# Tuning a nanobody against a Sphingomonas DUF2141 protein

The starting design is a 115-residue nanobody (VHH) that sits mostly against loops of a DUF2141 domain-containing protein from Sphingomonas. All structures and outcomes here are computational predictions, not experimental measurements.

Target sequence: MRIGIAWAFAWAAIALAPAASAQIGEDSESCRNGRGPAIQVNVQGLKDRSGELWLELYPANDTDYLRSDTDLVAEGKVFRRTRSRLPAAGDVAICVRVPQPGTYAVLLRHNRIGRDKFSFWSDGAGIPANRALVRSKPSVEQARVVAGAGITTVSVQMQYLRGFGFSPRS

Starting nanobody: QVQLQESGGGLVQAGGSLRLSCAASGSDDNIYFMTWYRQAPGKQREWVATMADNGSTEYASSVEGRFTLSRDNAKNTVYLQMNSLKPEDTAVYYCNLFEDFRSYWGQGTQVTVSS

Structure prediction before any mutation:
């Protein structure tokens, strides 16, 4: 009679926690907890950690993209700004909630000097298409994000002034 | 809406001086990113000088040391002082303001430098 003893080896999978990106901004809990609809921007190419990072949400049309926040809000149109001081080190992700699944436009801004208006000399900017920014309004097509019911993630390369235009830092 | 008015162009002999003005109206913000361009007949528009919104300045190599930017915030005006003028400085000079991802242009002012 053969007596087979089966040894069940239970491998405890060591879940190596990925190096957590700092989830920043007023809406960070939504992205951290998977409670959409929201857009998460994974930020690349920060020049430094001075000032704040702003993520701005706009209607996805050329007329309303980058309009005054006070005008958009007064007209009952989509606008939301989330912001945070930058952490001293590590990867950065910034979150913005959206009112419902759909198409939106975004601007990522590195507000290095604390002005409401964008400073070409001091600030950085990024858009989802990651095309080189020039001294003109980006088209809404370059800034568009299609958000689902969950967390929609995009990577954005921050750009800073070099001569007369913007360049990615990497 | 922001409007720009250039002035101060004219005819001057080589080695002479002119001061161009670019006055902005329709903005409550006294901090501007202002750029001078010039265009000679049959040539592409070229960059001349930039004043950043923090007051820092940059110049094209062809004008550095001869041209100087300054600003009067009370008048919302940027000046281009042009010294040691050469015939190759002959062009229409344009000012440009870029604010919140929008670009505004003046009508231009003619500068003619005779030899």
């Amino acid at each position: 009679m053969r007596i087979g003893i089966a040894w069940a080896f239970a491998w405890a999978a060591i879940a190596l926690a990925p190096a957590a990106s700092a989830q920043i901004g007023e809406d960070s809990e939504s992205c951290r907890n998977g409670r959409g609809p929201a857009i998460q921007v994974n930020v690349q190419g920060l020049k430094d950690r001075s000032g704040e990072l702003w993520l701005e949400l706009y209607p996805a049309n050329d007329t309303d993209y980058l309009r005054s926040d006070t005008d958009l809000v007064a007209e009952g149109k989509v606008f939301r700004r989330t912001r945070s001081r930058l952490p001293a080190a590590g990867d950065v992700a910034i979150c913005v909630r959206v009112p419902q699944p759909g198409t939106y436009a975004v601007l990522l801004r590195h507000n290095r000097i604390g002005r409401d208006k964008f400073s070409f000399w001091s600030d950085g900017a990024g858009i989802p298409a990651n095309r080189a920014l020039v001294r003109s309004k980006p088209s809404v097509e370059q800034a568009r994000v299609v958000a689902g019911a969950g967390i929609t993630t995009v990577s954005v390369q921050m750009q800073y002034l070099r001569g007369f235009g913007f360049s990615p830092r990497s | 809406q922001v409007q720009l008015q250039e002035s101060g162009g004219g005819l001057v002999q080589a080695g002479g001086s002119l001061r161009l003005s670019c006055a902005a109206s329709g903005s409550d913000d006294n901090i501007y990113f202002m750029t001078w361009y010039r265009q000679a007949p049959g040539k592409q528009r070229e960059w001349v000088a930039t004043m950043a919104d923090n007051g820092s300045t940059e110049y094209a190599s062809s004008v550095e040391g001869r041209f100087t930017l300054s600003r009067d915030n009370a008048k919302n005006t940027v000046y281009l002082q042009m010294n040691s003028l050469k015939p190759e400085d002959t062009a229409v000079y344009y000012c440009n303001l870029f604010e919140d991802f929008r670009s505004y242009w003046g009508q231009g002012t003619q500068v003619t430098v005779s030899s």

Residues are numbered sequentially along each chain, not by an antibody scheme.

In CDR1, the binder's Asp29 and Ile31 meet target Arg115, while Phe33 lies against target Phe120 and Arg135. In CDR2, Ala52, Asn54 and Ser56 gather around target Trp121, and Asp53 bonds to target Arg115 and Ser119. CDR3, from Phe98 to Arg102, covers a mixed surface that includes the target's Leu66, Lys117, Phe118 and Arg135. The framework joins in too, with Trp47 against target Phe164.

Each design is compared with the parent sequence, meaning the best one so far.

## p.Asp100Phe

The CDR3 mutation p.Asp100Phe is disfavored by the calculation. The binder's Asp100 rests against target Lys117 and hydrogen-bonds to the backbone of target Phe118. With phenylalanine, the model cannot place the binder reliably. A ring has no way to make that side-chain bond, which may be the problem, and Asp100 stays.

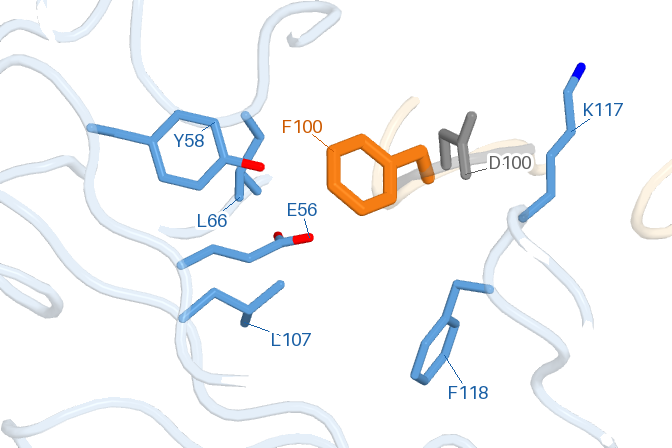
Close-up of p.Asp100Phe with target Leu66, Lys117 and Phe118, showing the old side chain in gray, the new one in orange and target residues in blue. In every panel, a dashed line is a polar contact in that particular model; only those that persist from model to model count as bonds in the text.

## p.Ile31Leu

In CDR1, p.Ile31Leu gives a predicted gain. Isoleucine reaches only target Arg115, whereas leucine also touches the target's Ile113 and Lys117. Arginine and lysine have long hydrocarbon stems, and leucine, branching farther from the backbone, seems to fit them better.

Elsewhere, binder Thr50 meets target Phe164 and binder Asp53 bonds to the target's Phe120 backbone, while binder Thr35 and Tyr37 lose hydrogen bonds to target Arg135. Leu31 joins the parent sequence.

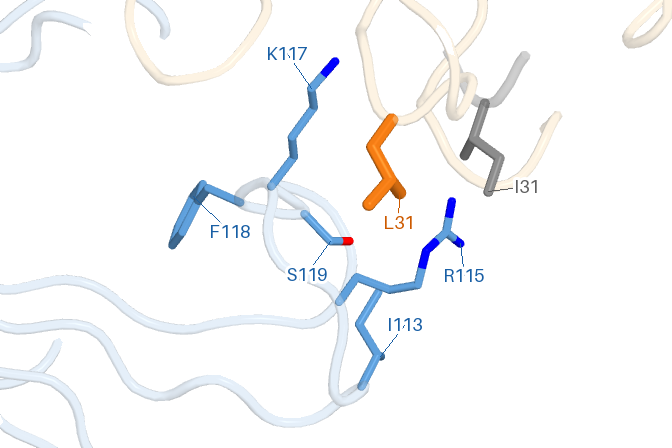
Close-up of p.Ile31Leu with target Ile113, Arg115 and Lys117.

## p.Asp29Tyr

With p.Asp29Tyr, also in CDR1, the nanobody is much less likely to bind, by the model. Asp29 holds target Arg115 through a salt bridge and a backbone hydrogen bond, and leans on target Lys117. The tyrosine variant has no trustworthy placement. Trading a small acid for a bulky neutral ring probably suits this basic patch poorly, so the aspartate remains.

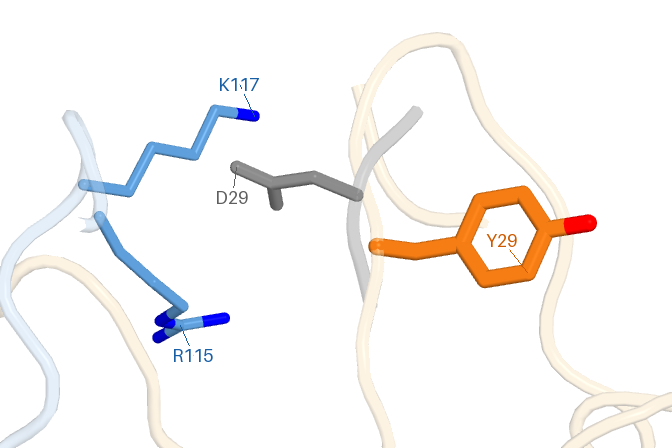
Close-up of p.Asp29Tyr with target Arg115 and Lys117.

## p.Phe33Trp

The CDR1 mutation p.Phe33Trp outperforms the parent sequence in silico. Phenylalanine already contacts the target's Phe120, Arg135 and Phe164. Tryptophan keeps these and extends to target Trp121 and Leu161. The larger ring appears to fill more of this mostly hydrophobic site, and a broad aromatic face is also a good partner for arginine. Trp33 is carried forward.

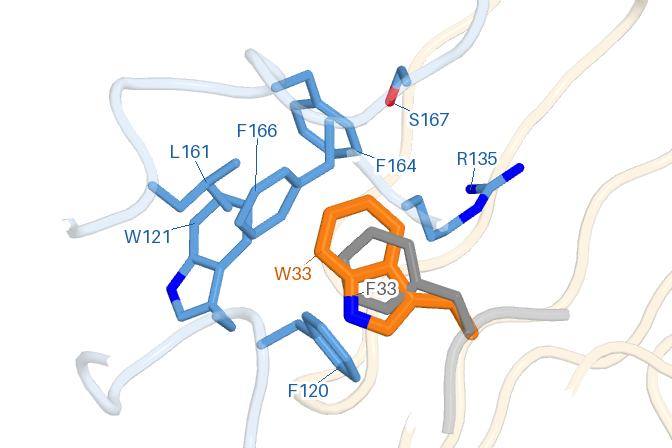
Close-up of p.Phe33Trp with target Phe120, Trp121, Arg135, Leu161 and Phe164.

## p.Thr50Val

In CDR2, p.Thr50Val makes no real difference to the prediction. In this comparison, threonine only grazes target Arg135 and Phe164. Valine, with a methyl in place of the hydroxyl, settles against target Phe164 and Phe166. Binder Thr35 and Trp47 also reach Phe166, and binder Asp29 makes a backbone hydrogen bond to target Arg115. The added contacts bring no clear benefit, and Thr50 is retained.

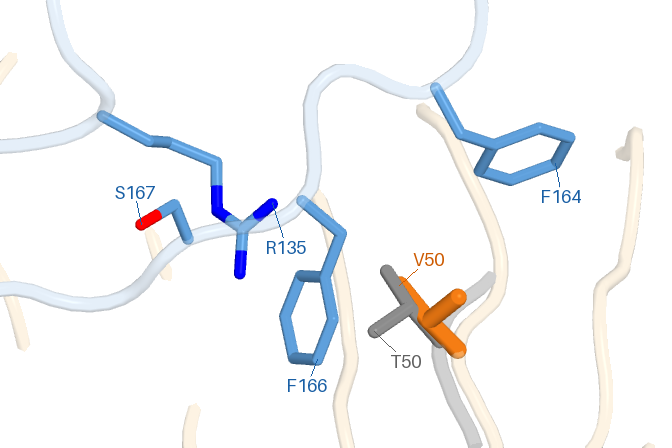
Close-up of p.Thr50Val with target Arg135, Phe164 and Phe166.

## p.Phe98Asp

The calculation rates p.Phe98Asp, in CDR3, about level with the parent sequence. Phe98 lies against the target's Phe120, Arg135 and Ser136. Aspartate keeps only Arg135, but forms a salt bridge with it. Nearby, binder Phe101 gains a backbone-to-backbone hydrogen bond with target Lys137 and loses touch with target Pro138. Charge pairing may roughly repay the lost hydrophobic contact. The mutation is not adopted.

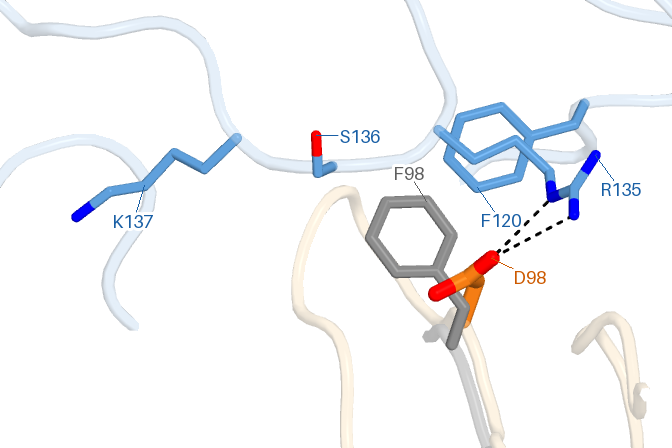
Close-up of p.Phe98Asp with target Phe120, Arg135 and Ser136.

## p.Ala52Lys

A large predicted loss follows p.Ala52Lys in CDR2. The alanine's methyl group nestles against target Trp121 and Phe164, and with lysine the model finds no dependable arrangement of the complex. A long, charged side chain is probably hard to accommodate where a small nonpolar one sits so close to the rings. Ala52 stays.

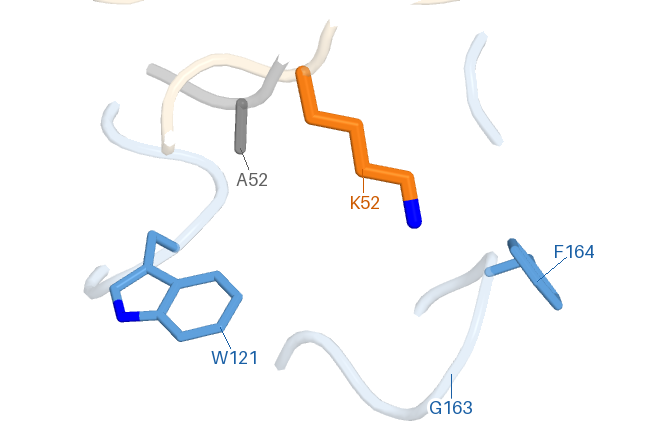
Close-up of p.Ala52Lys with target Trp121, Gly163 and Phe164.

## p.Trp33Ala

The CDR1 mutation p.Trp33Ala is strongly disfavored by the calculation. Tryptophan spans the target's Phe120, Trp121, Arg135, Leu161 and Phe164, whereas alanine makes no consistent contact, and the binder shifts.

Binder Asp29 and Leu31 come away from target Lys117, and binder Asp53 loses its bond to the target's Trp121 backbone. Binder Trp47 does pick up target Phe164. The spread of these changes suggests that the large ring helps seat the whole nanobody, and it is kept.

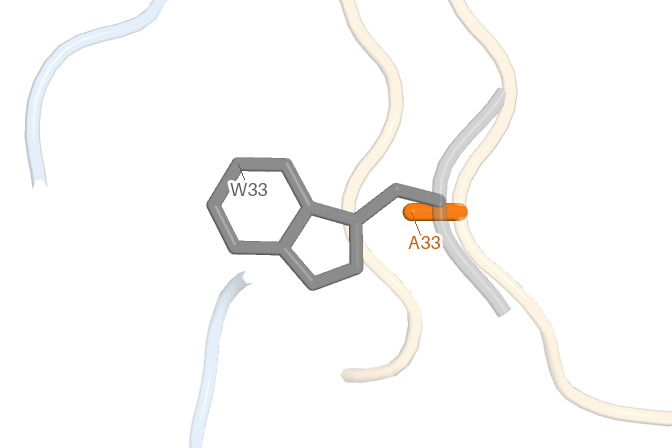
Close-up of p.Trp33Ala, with the parent binder superimposed on the new pose.

## p.Arg102His

With p.Arg102His in CDR3, the nanobody is more likely to bind, by the model. Arginine hydrogen-bonds to the backbone of target Leu66, while histidine only brushes Leu66 and target Lys137. Binder Phe101 also loses contact with Lys137.

The contacts alone do not explain the gain. One possibility is relief of repulsion, since Arg102 sits near the positive Lys137 in the starting model and histidine is mostly neutral. His102 enters the parent sequence.

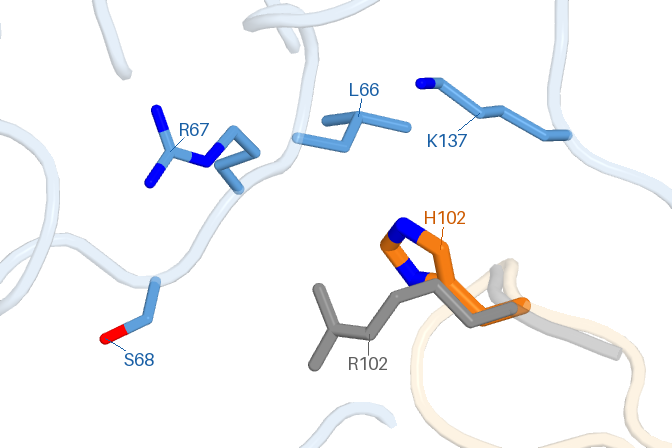
Close-up of p.Arg102His with target Leu66, Arg67 and Lys137.

## p.Asn54Tyr

In CDR2, p.Asn54Tyr underperforms by a wide margin in silico. Asparagine rests on target Trp121. Tyrosine gives that up for glancing contacts with the target's Ile113, Arg115, Ser119 and Ser122. The ring may be too large for the asparagine's spot, and it finds no firm alternative. Asn54 remains.

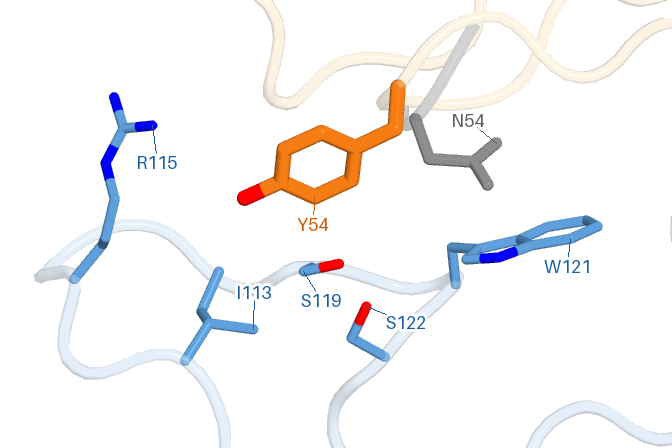
Close-up of p.Asn54Tyr with target Ile113, Arg115, Ser119, Trp121 and Ser122.

## p.Trp33Ala with His102 present

Applied to the current parent sequence, p.Trp33Ala again produces a large predicted loss. It removes the ring that contacts the target's Phe120, Trp121, Arg135, Leu161 and Phe164, and this time no reliable placement emerges. Across the residues tried here, the predictions rise with size from alanine to phenylalanine to tryptophan, consistent with a site that needs filling. Trp33 stays.

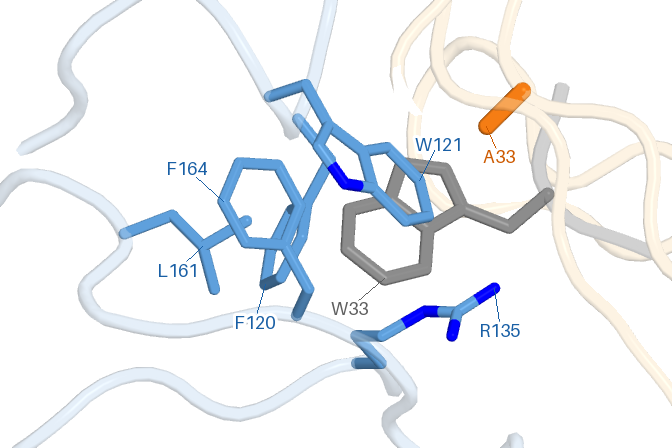
Close-up of p.Trp33Ala with target Phe120, Trp121, Arg135, Leu161 and Phe164.

## p.Ser56Trp

The CDR2 mutation p.Ser56Trp leaves the nanobody far less likely to bind, by the model. Both serine and tryptophan touch target Trp121, so the extra bulk finds no new partner. In CDR1, binder Tyr32 gains target Ser119, but binder Leu31 loses the target's Ile113, Arg115 and Lys117. The big ring may nudge the nanobody enough to loosen a separate part of the interface. Ser56 is retained.

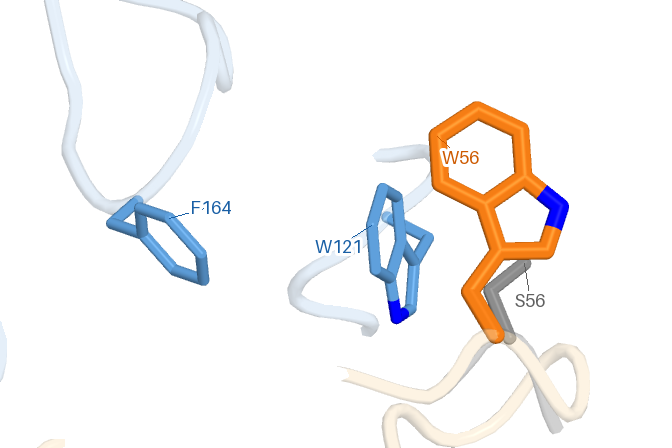
Close-up of p.Ser56Trp with target Trp121 and Phe164.

## p.Glu58Arg

Reversing a CDR2 charge with p.Glu58Arg is essentially neutral in silico. Either side chain lies against target Phe164, plausibly through its hydrocarbon stem, which would make the charge at the tip less important. Binder Leu31 adds a contact with target Ser119, and binder Phe101 one with target Ala125, without a clear payoff. The parent sequence keeps Glu58.

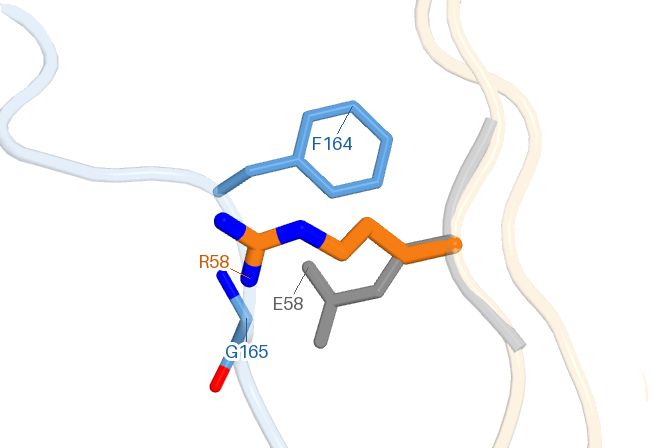
Close-up of p.Glu58Arg with target Phe164 and Gly165.

## p.Thr57Ser

Next door in CDR2, p.Thr57Ser yields neither a predicted gain nor a loss. Threonine and serine both just skim target Phe164, so the methyl group that distinguishes them seems to do little at the interface. Thr57 stays.

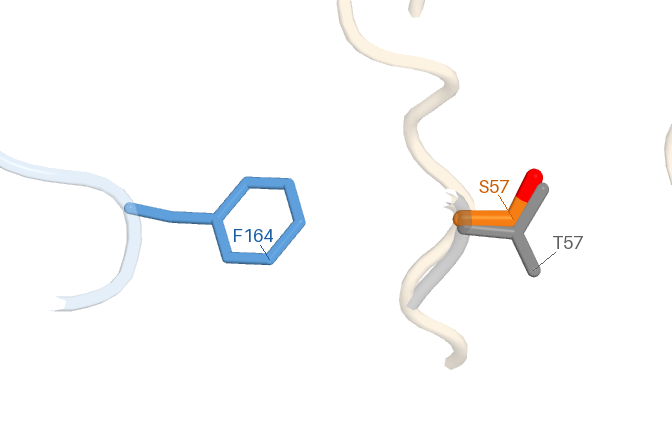
Close-up of p.Thr57Ser with target Phe164.

## p.Phe101Leu

In CDR3, p.Phe101Leu is heavily disfavored by the calculation. Phe101 sits among the target's Leu66, Leu107, Phe118 and Pro138, and its backbone hydrogen-bonds to that of target Lys137. With leucine, the model cannot settle on a credible complex. Hydrophobicity alone seems insufficient in this pocket, which may need the reach and flat shape of a ring. Phe101 is kept.

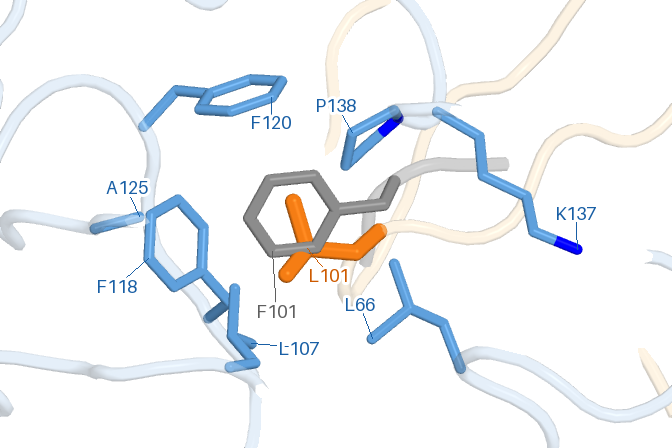
Close-up of p.Phe101Leu with target Leu66, Leu107, Phe118, Lys137 and Pro138.

## p.Ala52Ser

The CDR2 mutation p.Ala52Ser underperforms the parent sequence in silico. Serine still touches target Trp121, as alanine does, but binder Thr50 loses contact with target Phe164. A hydroxyl may be costly to tuck against these aromatic residues. Together with the lysine result, this suggests a preference for a small, nonpolar side chain, and Ala52 remains.

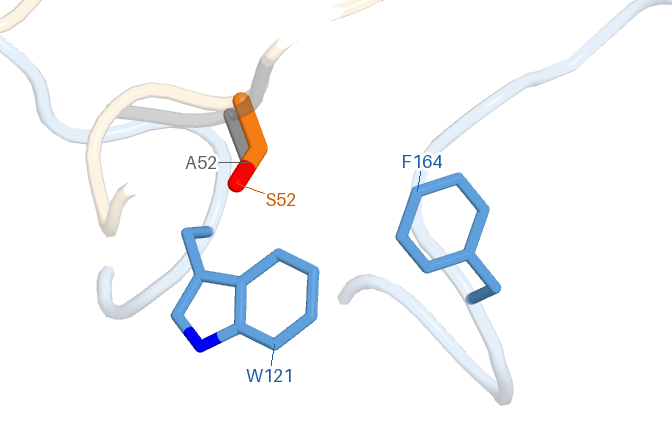
Close-up of p.Ala52Ser with target Trp121 and Phe164.

## p.Phe98Leu

In CDR3, p.Phe98Leu is favored by the calculation. Leucine keeps the phenylalanine's contacts with target Phe120 and Arg135 and gives up target Ser136. Binder Leu31 gains target Ser119, and binder Phe101 gains target Lys137. Binder Asp53 loses its packing against target Trp121, and the hydrogen bond from binder Thr35 to target Arg135, which comes and goes between models, is lost.

These trades do not clearly account for the gain. Since aspartate is also tolerated, the ring seems dispensable, and leucine may preserve the hydrophobic contact with an easier fit. Leu98 is carried forward.

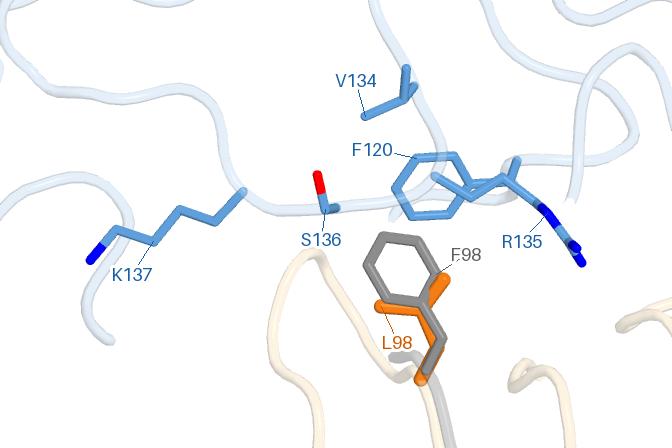
Close-up of p.Phe98Leu with target Phe120, Arg135 and Ser136.

## p.Leu31Glu

In CDR1, p.Leu31Glu brings a steep predicted loss. Leucine lies across the target's Ile113, Arg115, Lys117 and Ser119, while glutamate offers only a salt bridge to Arg115. Binder Asp29 loses its own bridge to Arg115 and pairs with Lys117 instead of lying against it. Binder Trp33 also loses target Arg135, although binder Trp47 picks it up and binder Asp53 gains a hydrogen bond to target Trp121.

The new acid appears to take over an existing charge pair while sacrificing hydrophobic contact. Leu31 stays.

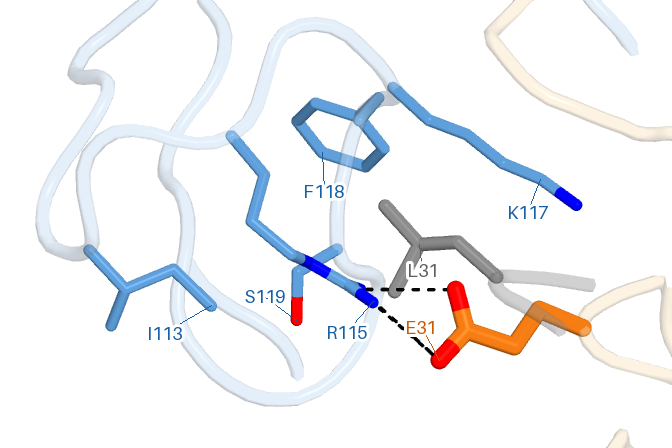
Close-up of p.Leu31Glu with target Ile113, Arg115, Lys117 and Ser119.

## The resulting nanobody

The best design is p.Ile31Leu/p.Phe33Trp/p.Phe98Leu/p.Arg102His. It far outperforms the starting design in silico, and its interface is modelled with confidence. In this model, binder His102 hydrogen-bonds to the target's Leu66 backbone, binder Trp47 rests on target Pro168 and Arg169, and binder Glu58 forms a salt bridge with Arg169.

Final nanobody: QVQLQESGGGLVQAGGSLRLSCAASGSDDNLYWMTWYRQAPGKQREWVATMADNGSTEYASSVEGRFTLSRDNAKNTVYLQMNSLKPEDTAVYYCNLLEDFHSYWGQGTQVTVSS

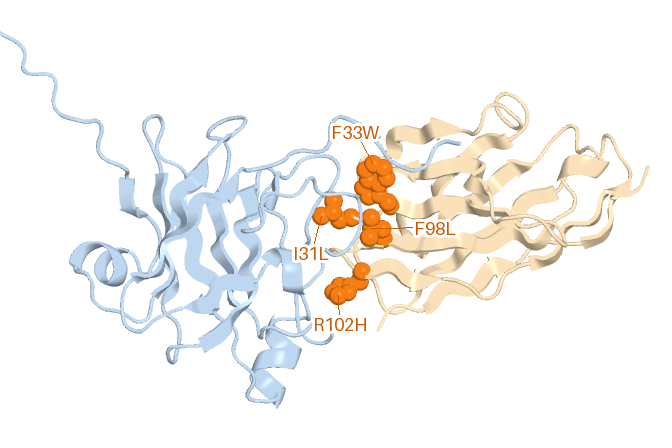
The whole final complex, with the target in pale blue, the binder in pale orange and the side chains that differ from the start as orange spheres.

## What this target wants from a binder

The predictions favor two aromatic anchors on the binder: Trp33 against the target's Phe120, Trp121, Arg135 and Phe164, and Phe101 in the pocket around target Leu66, Leu107, Phe118 and Pro138. Shrinking either is strongly disfavored.

At the target's basic Arg115 and Lys117, they favor a division of labor. Binder Asp29 supplies the charge pair, Asp100 bonds to the nearby target backbone, and Leu31 covers the hydrocarbon stems. Avoid the aromatic swaps tried at 29 and 100, and glutamate at 31.

Around target Trp121, the calculation prefers compact binder residues: nonpolar Ala52, along with Asn54 and Ser56. Avoid large rings at 54 and 56, and lysine or serine at 52.

In CDR3, leucine is the best of the residues tried at binder position 98, and histidine is preferred to arginine at 102, near target Lys137. Binder positions 50, 57 and 58 tolerate the mutations tried, but none offers a predicted gain.